A binder for this site on the DUF5606 domain-containing protein from Wocania has to cover exposed hydrophobic side chains that lie among many acidic ones. Burying the nonpolar surface is favorable, but stripping water from the neighboring carboxylates is costly unless they find new partners. All structures and binding changes described here came from a computational model that evaluated predicted interfaces, and none was measured.

Target sequence: MGLDKVLAISGKPGLYKLIAQTRGGFVAESLIDNKRISVSVQQNVSVLSEIAIYTLTEEVPLRQVFTTIKDKEKGGQTSVKPKDSKDKLEEYFFDVLPDYDEDRVYASDIKKVLQWYNLLHQHNMLSLLDDENNEVKIHDEEE

Starting binder, a 94-residue helical miniprotein: SRMTFEQLLRRFIRLRREQVEIRREEEGYVSPRAERVLEELKEYYDVIKNLLAKYGGDPERAVREFMERYKGAPGEIDIVFKILEKLLRFYRRQ

Structure prediction before any mutation:
Amino acid sequence: MGLDKVLAISGKPGLYKLIAQTRGGFVAESLIDNKRISVSVQQNVSVLSEIAIYTLTEEVPLRQVFTTIKDKEKGGQTSVKPKDSKDKLEEYFFDVLPDYDEDRVYASDIKKVLQWYNLLHQHNMLSLLDDENNEVKIHDEEE
Amino acid sequence: SRMTFEQLLRRFIRLRREQVEIRREEEGYVSPRAERVLEELKEYYDVIKNLLAKYGGDPERAVREFMERYKGAPGEIDIVFKILEKLLRFYRRQ
């Protein structure tokens, strides 16, 4: 399971795991309360693996942003809280993605990124950030 | 604690280099623009450092002269200018 199975649903707090496809949509499970809901294809849903963050030169996948946070925090939660001031959020994000495009990425977007990262951490899902969907690097461990 | 503008620029270049390396490893590709901007920052680093020294570490005056001197230069100079302006804003807020 990777970030391709983790969803953000418009109008609903937190993140969801994709559980099953249905005829008119899918079943998703909330990371916040573990309750399952039926989601129609008509709702605005974002798959985390498809989200990218604007920078001055290129878009950077959210997975890569999360990996940078994970490395910075040594696998722990973020040292700045999502509810902290705009200045603290922006100062933190400079160390994460220094060339992020300030004209397109707002403090509210930074807050959301931190909230999502902390949810993944809280549920022991930071292993989903491994680069397994890029290449098969496990084969290099052959003895 | 608080970083000088020179230290902030060095930190930016290091962090950006690390991000470009991660992108290359994970995607197998990095945009030519991203690579060129990184190379231009490294090439201009000593010029900016000398301008900072000329103005006693005053990054406002150093960046202003840099931008005037290199206005219209080839490459990705406009993005380099945007990066320096971003660093000035961050420097002021420390």

Mutations were made only in the binder. Each round was built on and compared with the parent sequence, the best design up to that point.

## Round 1: L15V

L15V, in helix 1, gave a predicted loss and was discarded. Both side chains touched target P98, but valine is shorter and less suited to a helix, which may explain the cost. Binder S31 also lost its hydrogen bond to target E58.

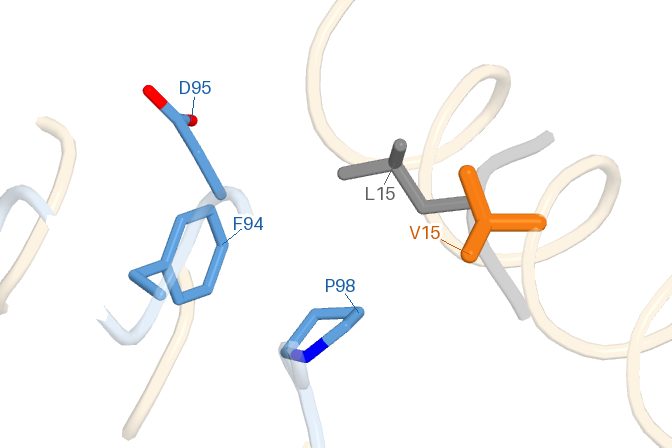
L15V near target F94, D95 and P98, with the old side chain in gray, the new one in orange and target residues in blue. Only one of the repeated predictions is pictured each time, with dashes for its possible hydrogen bonds; a bond that most other predictions lack is treated as absent in the text.

## Round 2: E25D

E25D, also in helix 1, left predicted affinity about the same and was not kept. Neither acid made steady contact with the target. A salt bridge from binder R16 to target E58 disappeared at no evident cost.

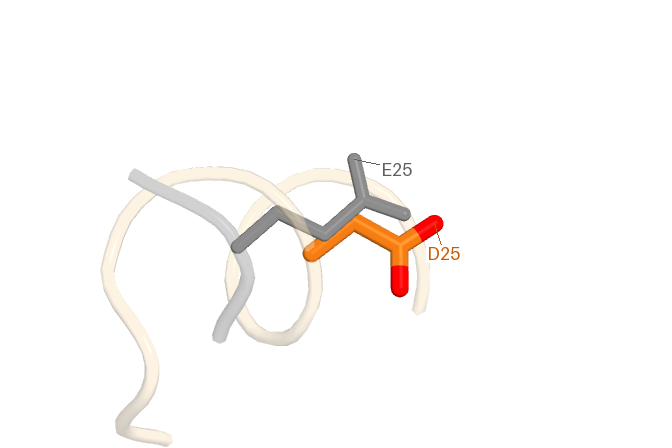
E25D, with no target residue close enough to be drawn.

## Round 3: F12P

Predicted affinity fell sharply with F12P, which was dropped. F12 had rested against target F94, P98 and D99, whereas the variant could not be placed reliably on the target. Proline removed the aromatic ring and a backbone hydrogen-bond donor, so it probably disturbed helix 1 as well.

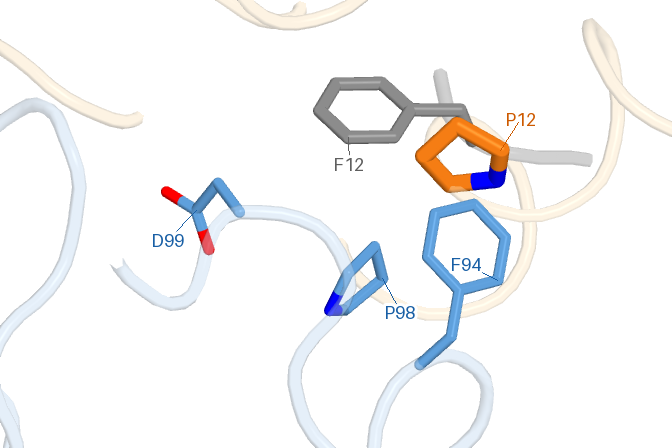
F12P beside target F94, P98 and D99.

## Round 4: K86W

K86W, in helix 4, was predicted to destabilize the complex severely and was rejected. The lysine had hydrogen-bonded to the backbone of target P98 and Y100, touched D99 and formed a salt bridge with E102. With tryptophan, the binding geometry became uncertain. A bulky, neutral ring presumably could not replace an ammonium group among these loop oxygens.

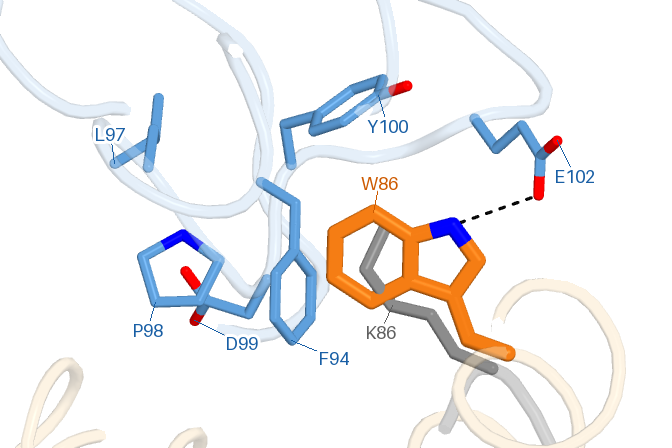
K86W beside target F94, L97, P98, D99, Y100 and E102.

## Round 5: E26R and Y55H

E26R and Y55H together produced a predicted gain and became the parent sequence. In helix 1, E26 had paired with target R63, and R26 paired with target D71 instead. Binder R16 gained contact with target P98 and lost its bridge to E58. Position 55, in helix 2, had no steady target contact before or after. Added positive charge plausibly suited the acidic surface, but neither mutation was tested alone.

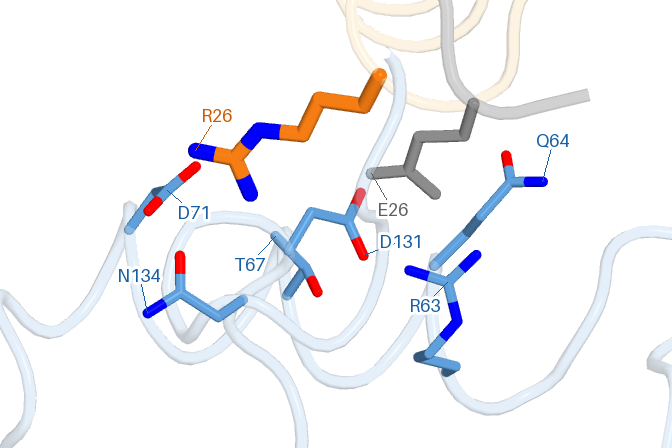
E26R near target R63, Q64, T67 and D71.

## Round 6: F12L and R89L

The combination of F12L and R89L was expected to hurt greatly and was discarded. L12 retained target P98 but lost F94 and D99, and binder L8 also left F94. In helix 4, L89 gave up the arginine's salt bridge to target E102. Either mutation could have contributed.

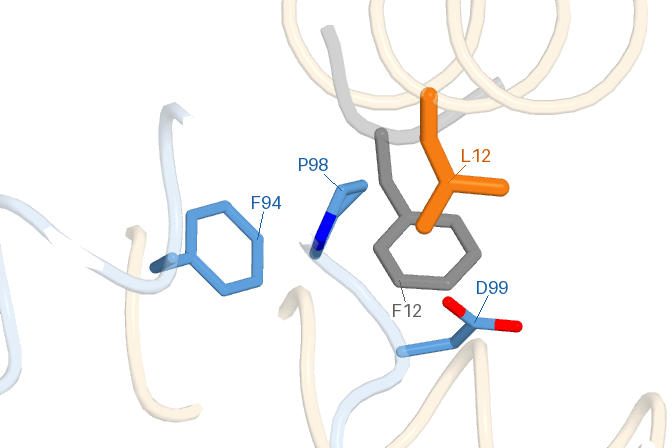
F12L beside target F94, P98 and D99.

## Round 7: F12M and E27V

F12M with E27V brought a large predicted loss, so the parent sequence stood. M12 reached target F94 and P98 but not D99, and V27, in helix 1, lost the glutamate's bridge to target R63. Flexible methionine may have replaced a flat ring poorly, although its effect was not isolated.

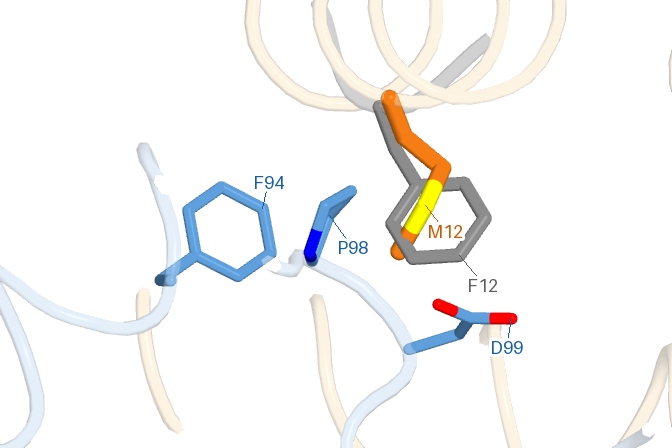
F12M beside target F94, P98 and D99.

## Round 8: I22M

Predicted affinity rose with I22M, which was carried forward. In the parent sequence, this helix 1 isoleucine had no steady target contact, whereas methionine lay against target Q64 and T67. Binder Q19 also gained hydrogen bonds to target Q64 and T68. The longer, unbranched side chain seemed to span a gap to the target helix.

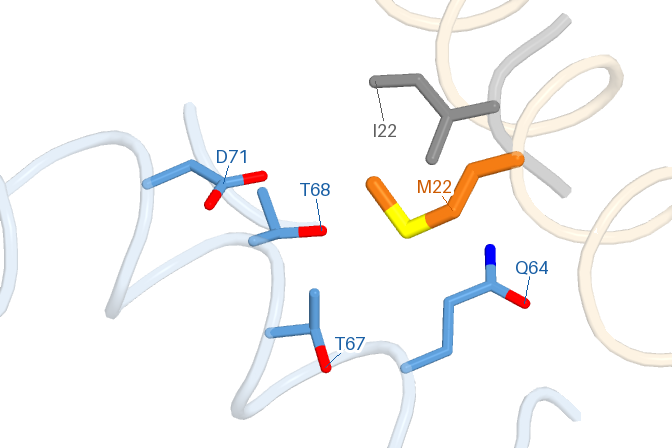
I22M facing target Q64, T67, T68 and D71.

## Round 9: K82R and R89Q

K82R and R89Q, both in helix 4, were expected to hurt and were not adopted. K82 had only grazed target L56, while R82 hydrogen-bonded to the backbone of target D95 and V96 and touched P98. Q89 lost the bridge to target E102. The binder also sat differently on the target, which obscured each mutation's role.

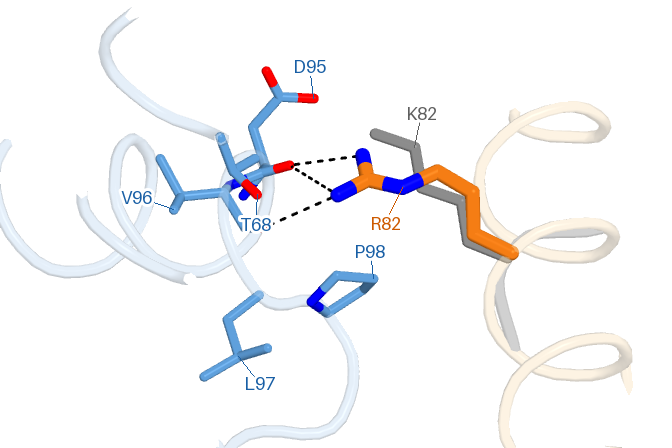
K82R near target D95, V96 and P98, with the old binder laid onto the new pose.

## Round 10: Q19F

Q19F, in helix 1, caused a steep fall in predicted affinity and was rejected. The glutamine side chain had hydrogen-bonded to target Q64, T68 and the backbone of V96. Phenylalanine kept a main-chain bond to Q64 and made nonpolar contact with target V60, Q64 and L97. The ring probably covered polar groups without satisfying them.

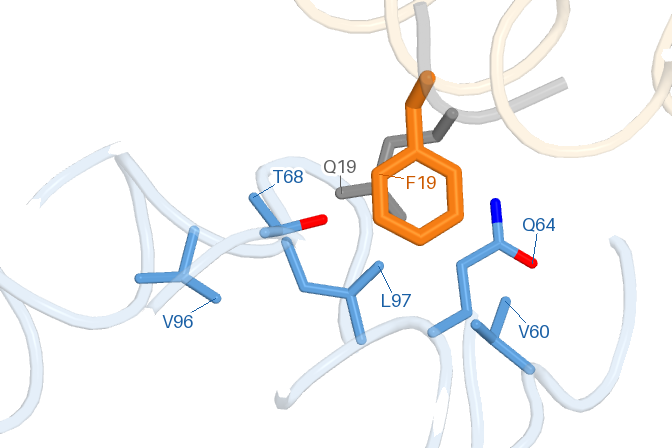
Q19F among target V60, Q64, T68, V96 and L97.

## Round 11: I83M

I83M, in helix 4, was predicted to be roughly neutral and was set aside. Isoleucine had just brushed target L56, and methionine settled against L56 and D99. Binder Q19, however, lost hydrogen bonds to target Q64, T68 and V96, possibly offsetting the added contact.

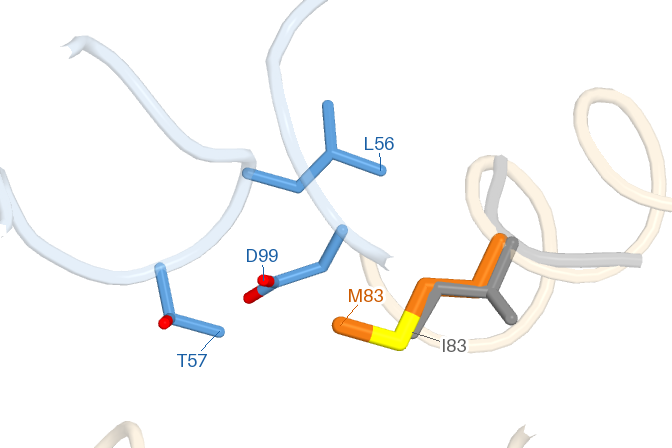
I83M near target L56, T57 and D99.

## Round 12: R11L and F90Y

R11L with F90Y was predicted to destabilize the complex and was dropped. In helix 1, L11 traded the arginine's salt bridge with target D95 for contact with F94. In helix 4, Y90 lay against target E91 and F94 as phenylalanine had. Binder Q19 also lost bonds to target Q64 and V96, and no single cause could be assigned.

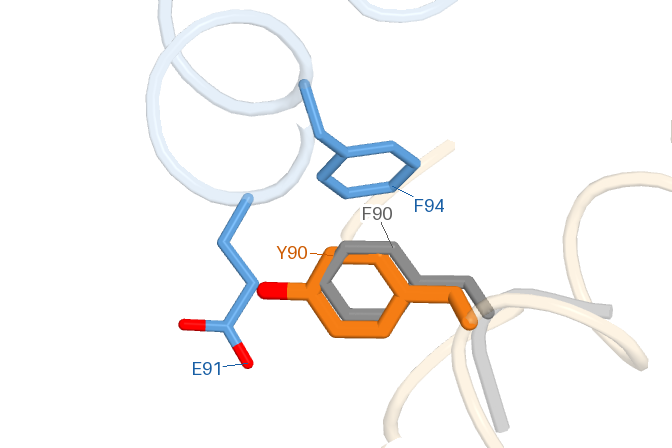
F90Y beside target E91 and F94.

## Round 13: F12L and V37A

A large predicted loss followed F12L and V37A, and neither was kept. L12 again held only target P98, while A37, in helix 2, largely gave up the valine's contact with target T57. Similar losses with different accompanying mutations suggested that position 12 needed its ring.

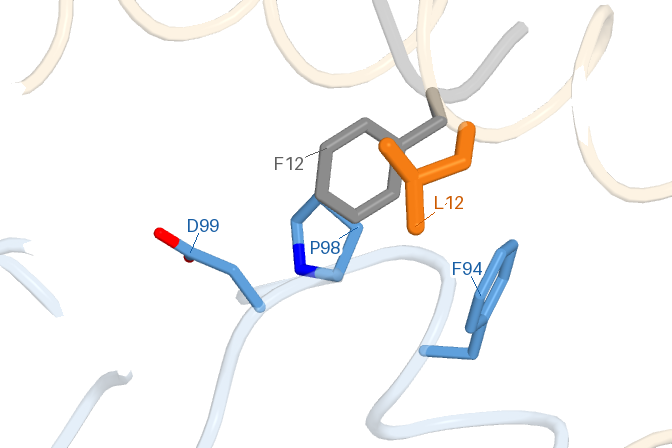
F12L near target F94, P98 and D99.

## Round 14: Q19N and K82Q

Predicted affinity fell with Q19N and K82Q, leaving the parent sequence in place. N19 preserved the bonds involving backbone atoms, to target Q64 and V96, but lost the side-chain bonds to Q64 and T68. Q82, like lysine, only skimmed target L56. The shorter amide at position 19 was the likelier cause, though it was not tested alone.

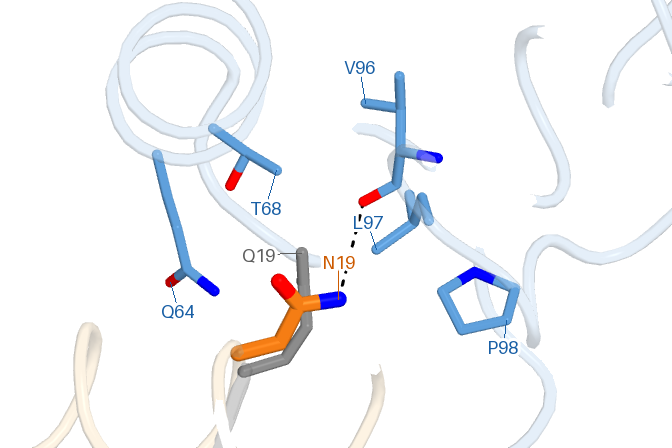
Q19N near target Q64, T68 and V96.

## Round 15: R16F

R16F, in helix 1, was expected to help and entered the parent sequence. Arginine had touched target P98 and formed a salt bridge with D99, whereas phenylalanine simply lay against D99. Binder R11 gained contact with target F94, and binder K82 with target L56, while Q19 lost its bonds to target Q64. Tighter packing nearby may have outweighed the lost polar interactions, but the contacts did not clearly explain the gain.

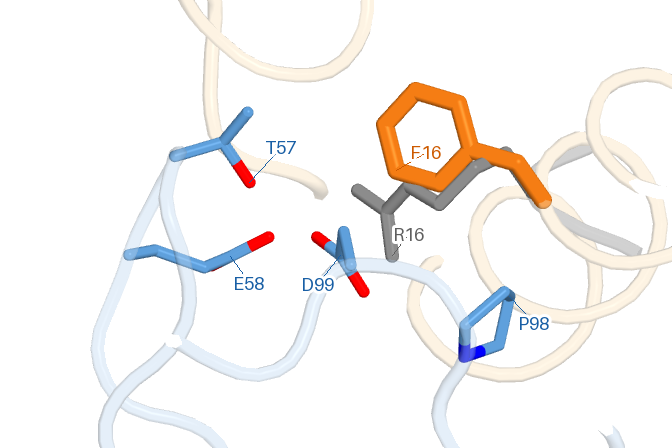
R16F near target T57, E58, P98 and D99.

## Round 16: R89H

R89H made little predicted difference and was not retained. Histidine lost the bridge to target E102 and found no other steady partner. That bridge therefore appeared dispensable, making its loss an unlikely sole explanation for rounds 6 and 9.

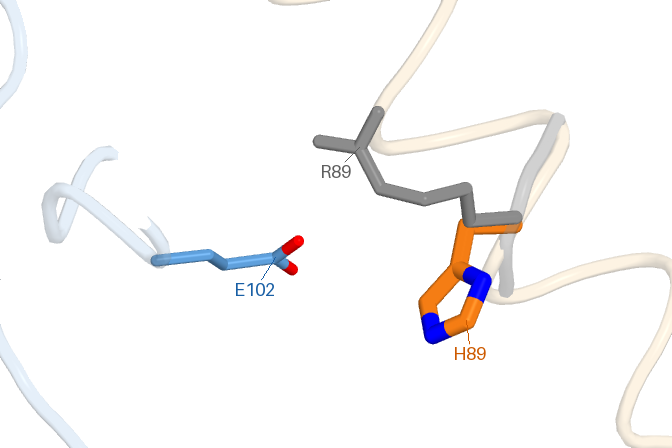
R89H near target E102.

## Round 17: R11N and S31K

Predicted affinity held steady with R11N and S31K, and the parent sequence stayed. N11 lost the bridge to target D95 and most contact with F94, while K31, in the loop after helix 1, lost the serine's contact with target E58. Binder E27 also left target R63. New contacts from binder R23 and I79 to target T57 may have compensated.

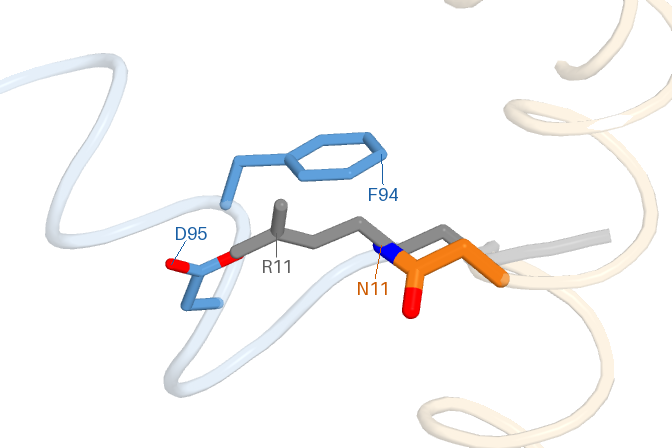
R11N beside target F94 and D95.

## Round 18: K82R

K82R alone gave no clear predicted change and was not adopted. Arginine kept the contact with target L56 and added salt bridges to D101 and D103. These may have been too exposed to water to contribute much.

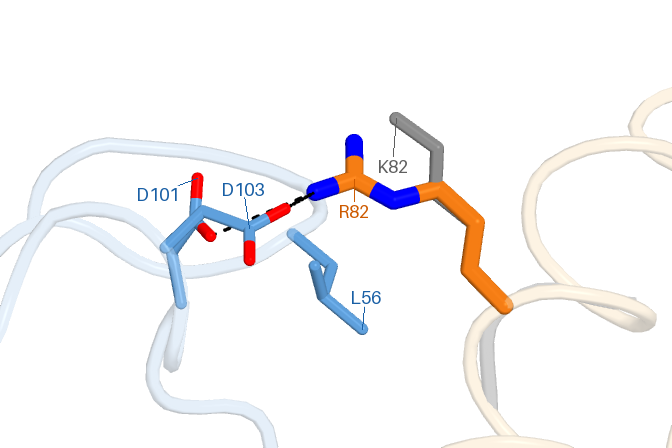
K82R near target L56, D101 and D103.

## Round 19: R93H

R93H, in helix 4, was expected neither to help nor to hurt appreciably and was left out. The arginine's bridges to target D87 and E90 vanished without replacement, suggesting that these edge pairs added little.

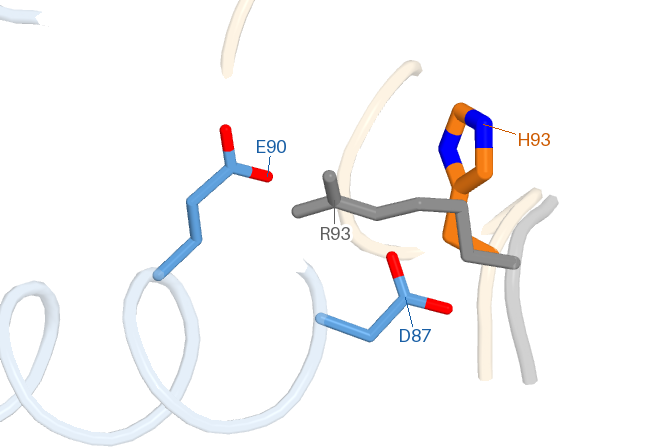
R93H near target D87 and E90.

## The final design

The best design came from round 15 and carried R16F, I22M, E26R and Y55H. It showed a large predicted gain over the starting binder, and its interface was modelled with confidence. In this complex, binder R26 lay against target T67 and no longer paired with D71.

Final sequence: SRMTFEQLLRRFIRLFREQVEMRREREGYVSPRAERVLEELKEYYDVIKNLLAKHGGDPERAVREFMERYKGAPGEIDIVFKILEKLLRFYRRQ

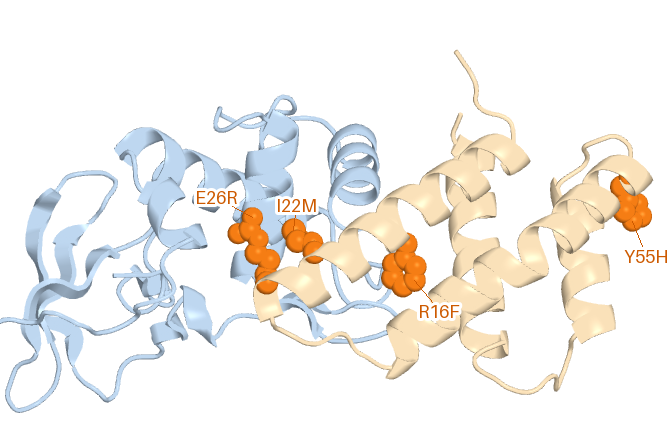
The final complex, with the target in pale blue, the binder in pale orange and side chains that differ from the start as orange spheres.

## What the target wants from a binder

The predictions favored nonpolar cover for target F94 and P98, supplied by binder F12 and L15, with L87 and F90 also against F94. They favored lysine at binder position 86 for the backbone oxygens of target P98 and Y100, and glutamine at position 19 to reach target T68 and the V96 backbone. Methionine at position 22, against target Q64, and phenylalanine at position 16, against target D99, each improved predicted affinity. Arginine at position 26 was favored only as tested, together with H55.

The predictions argued against replacing the ring at binder position 12, shortening the side chains at 15 or 19, and putting aromatic residues at the hydrogen-bonding positions 19 and 86. Salt bridges from binder positions 82, 89 and 93 came or went with little predicted effect, so close packing and well-placed hydrogen bonds appeared to matter more than extra charge pairs at the rim.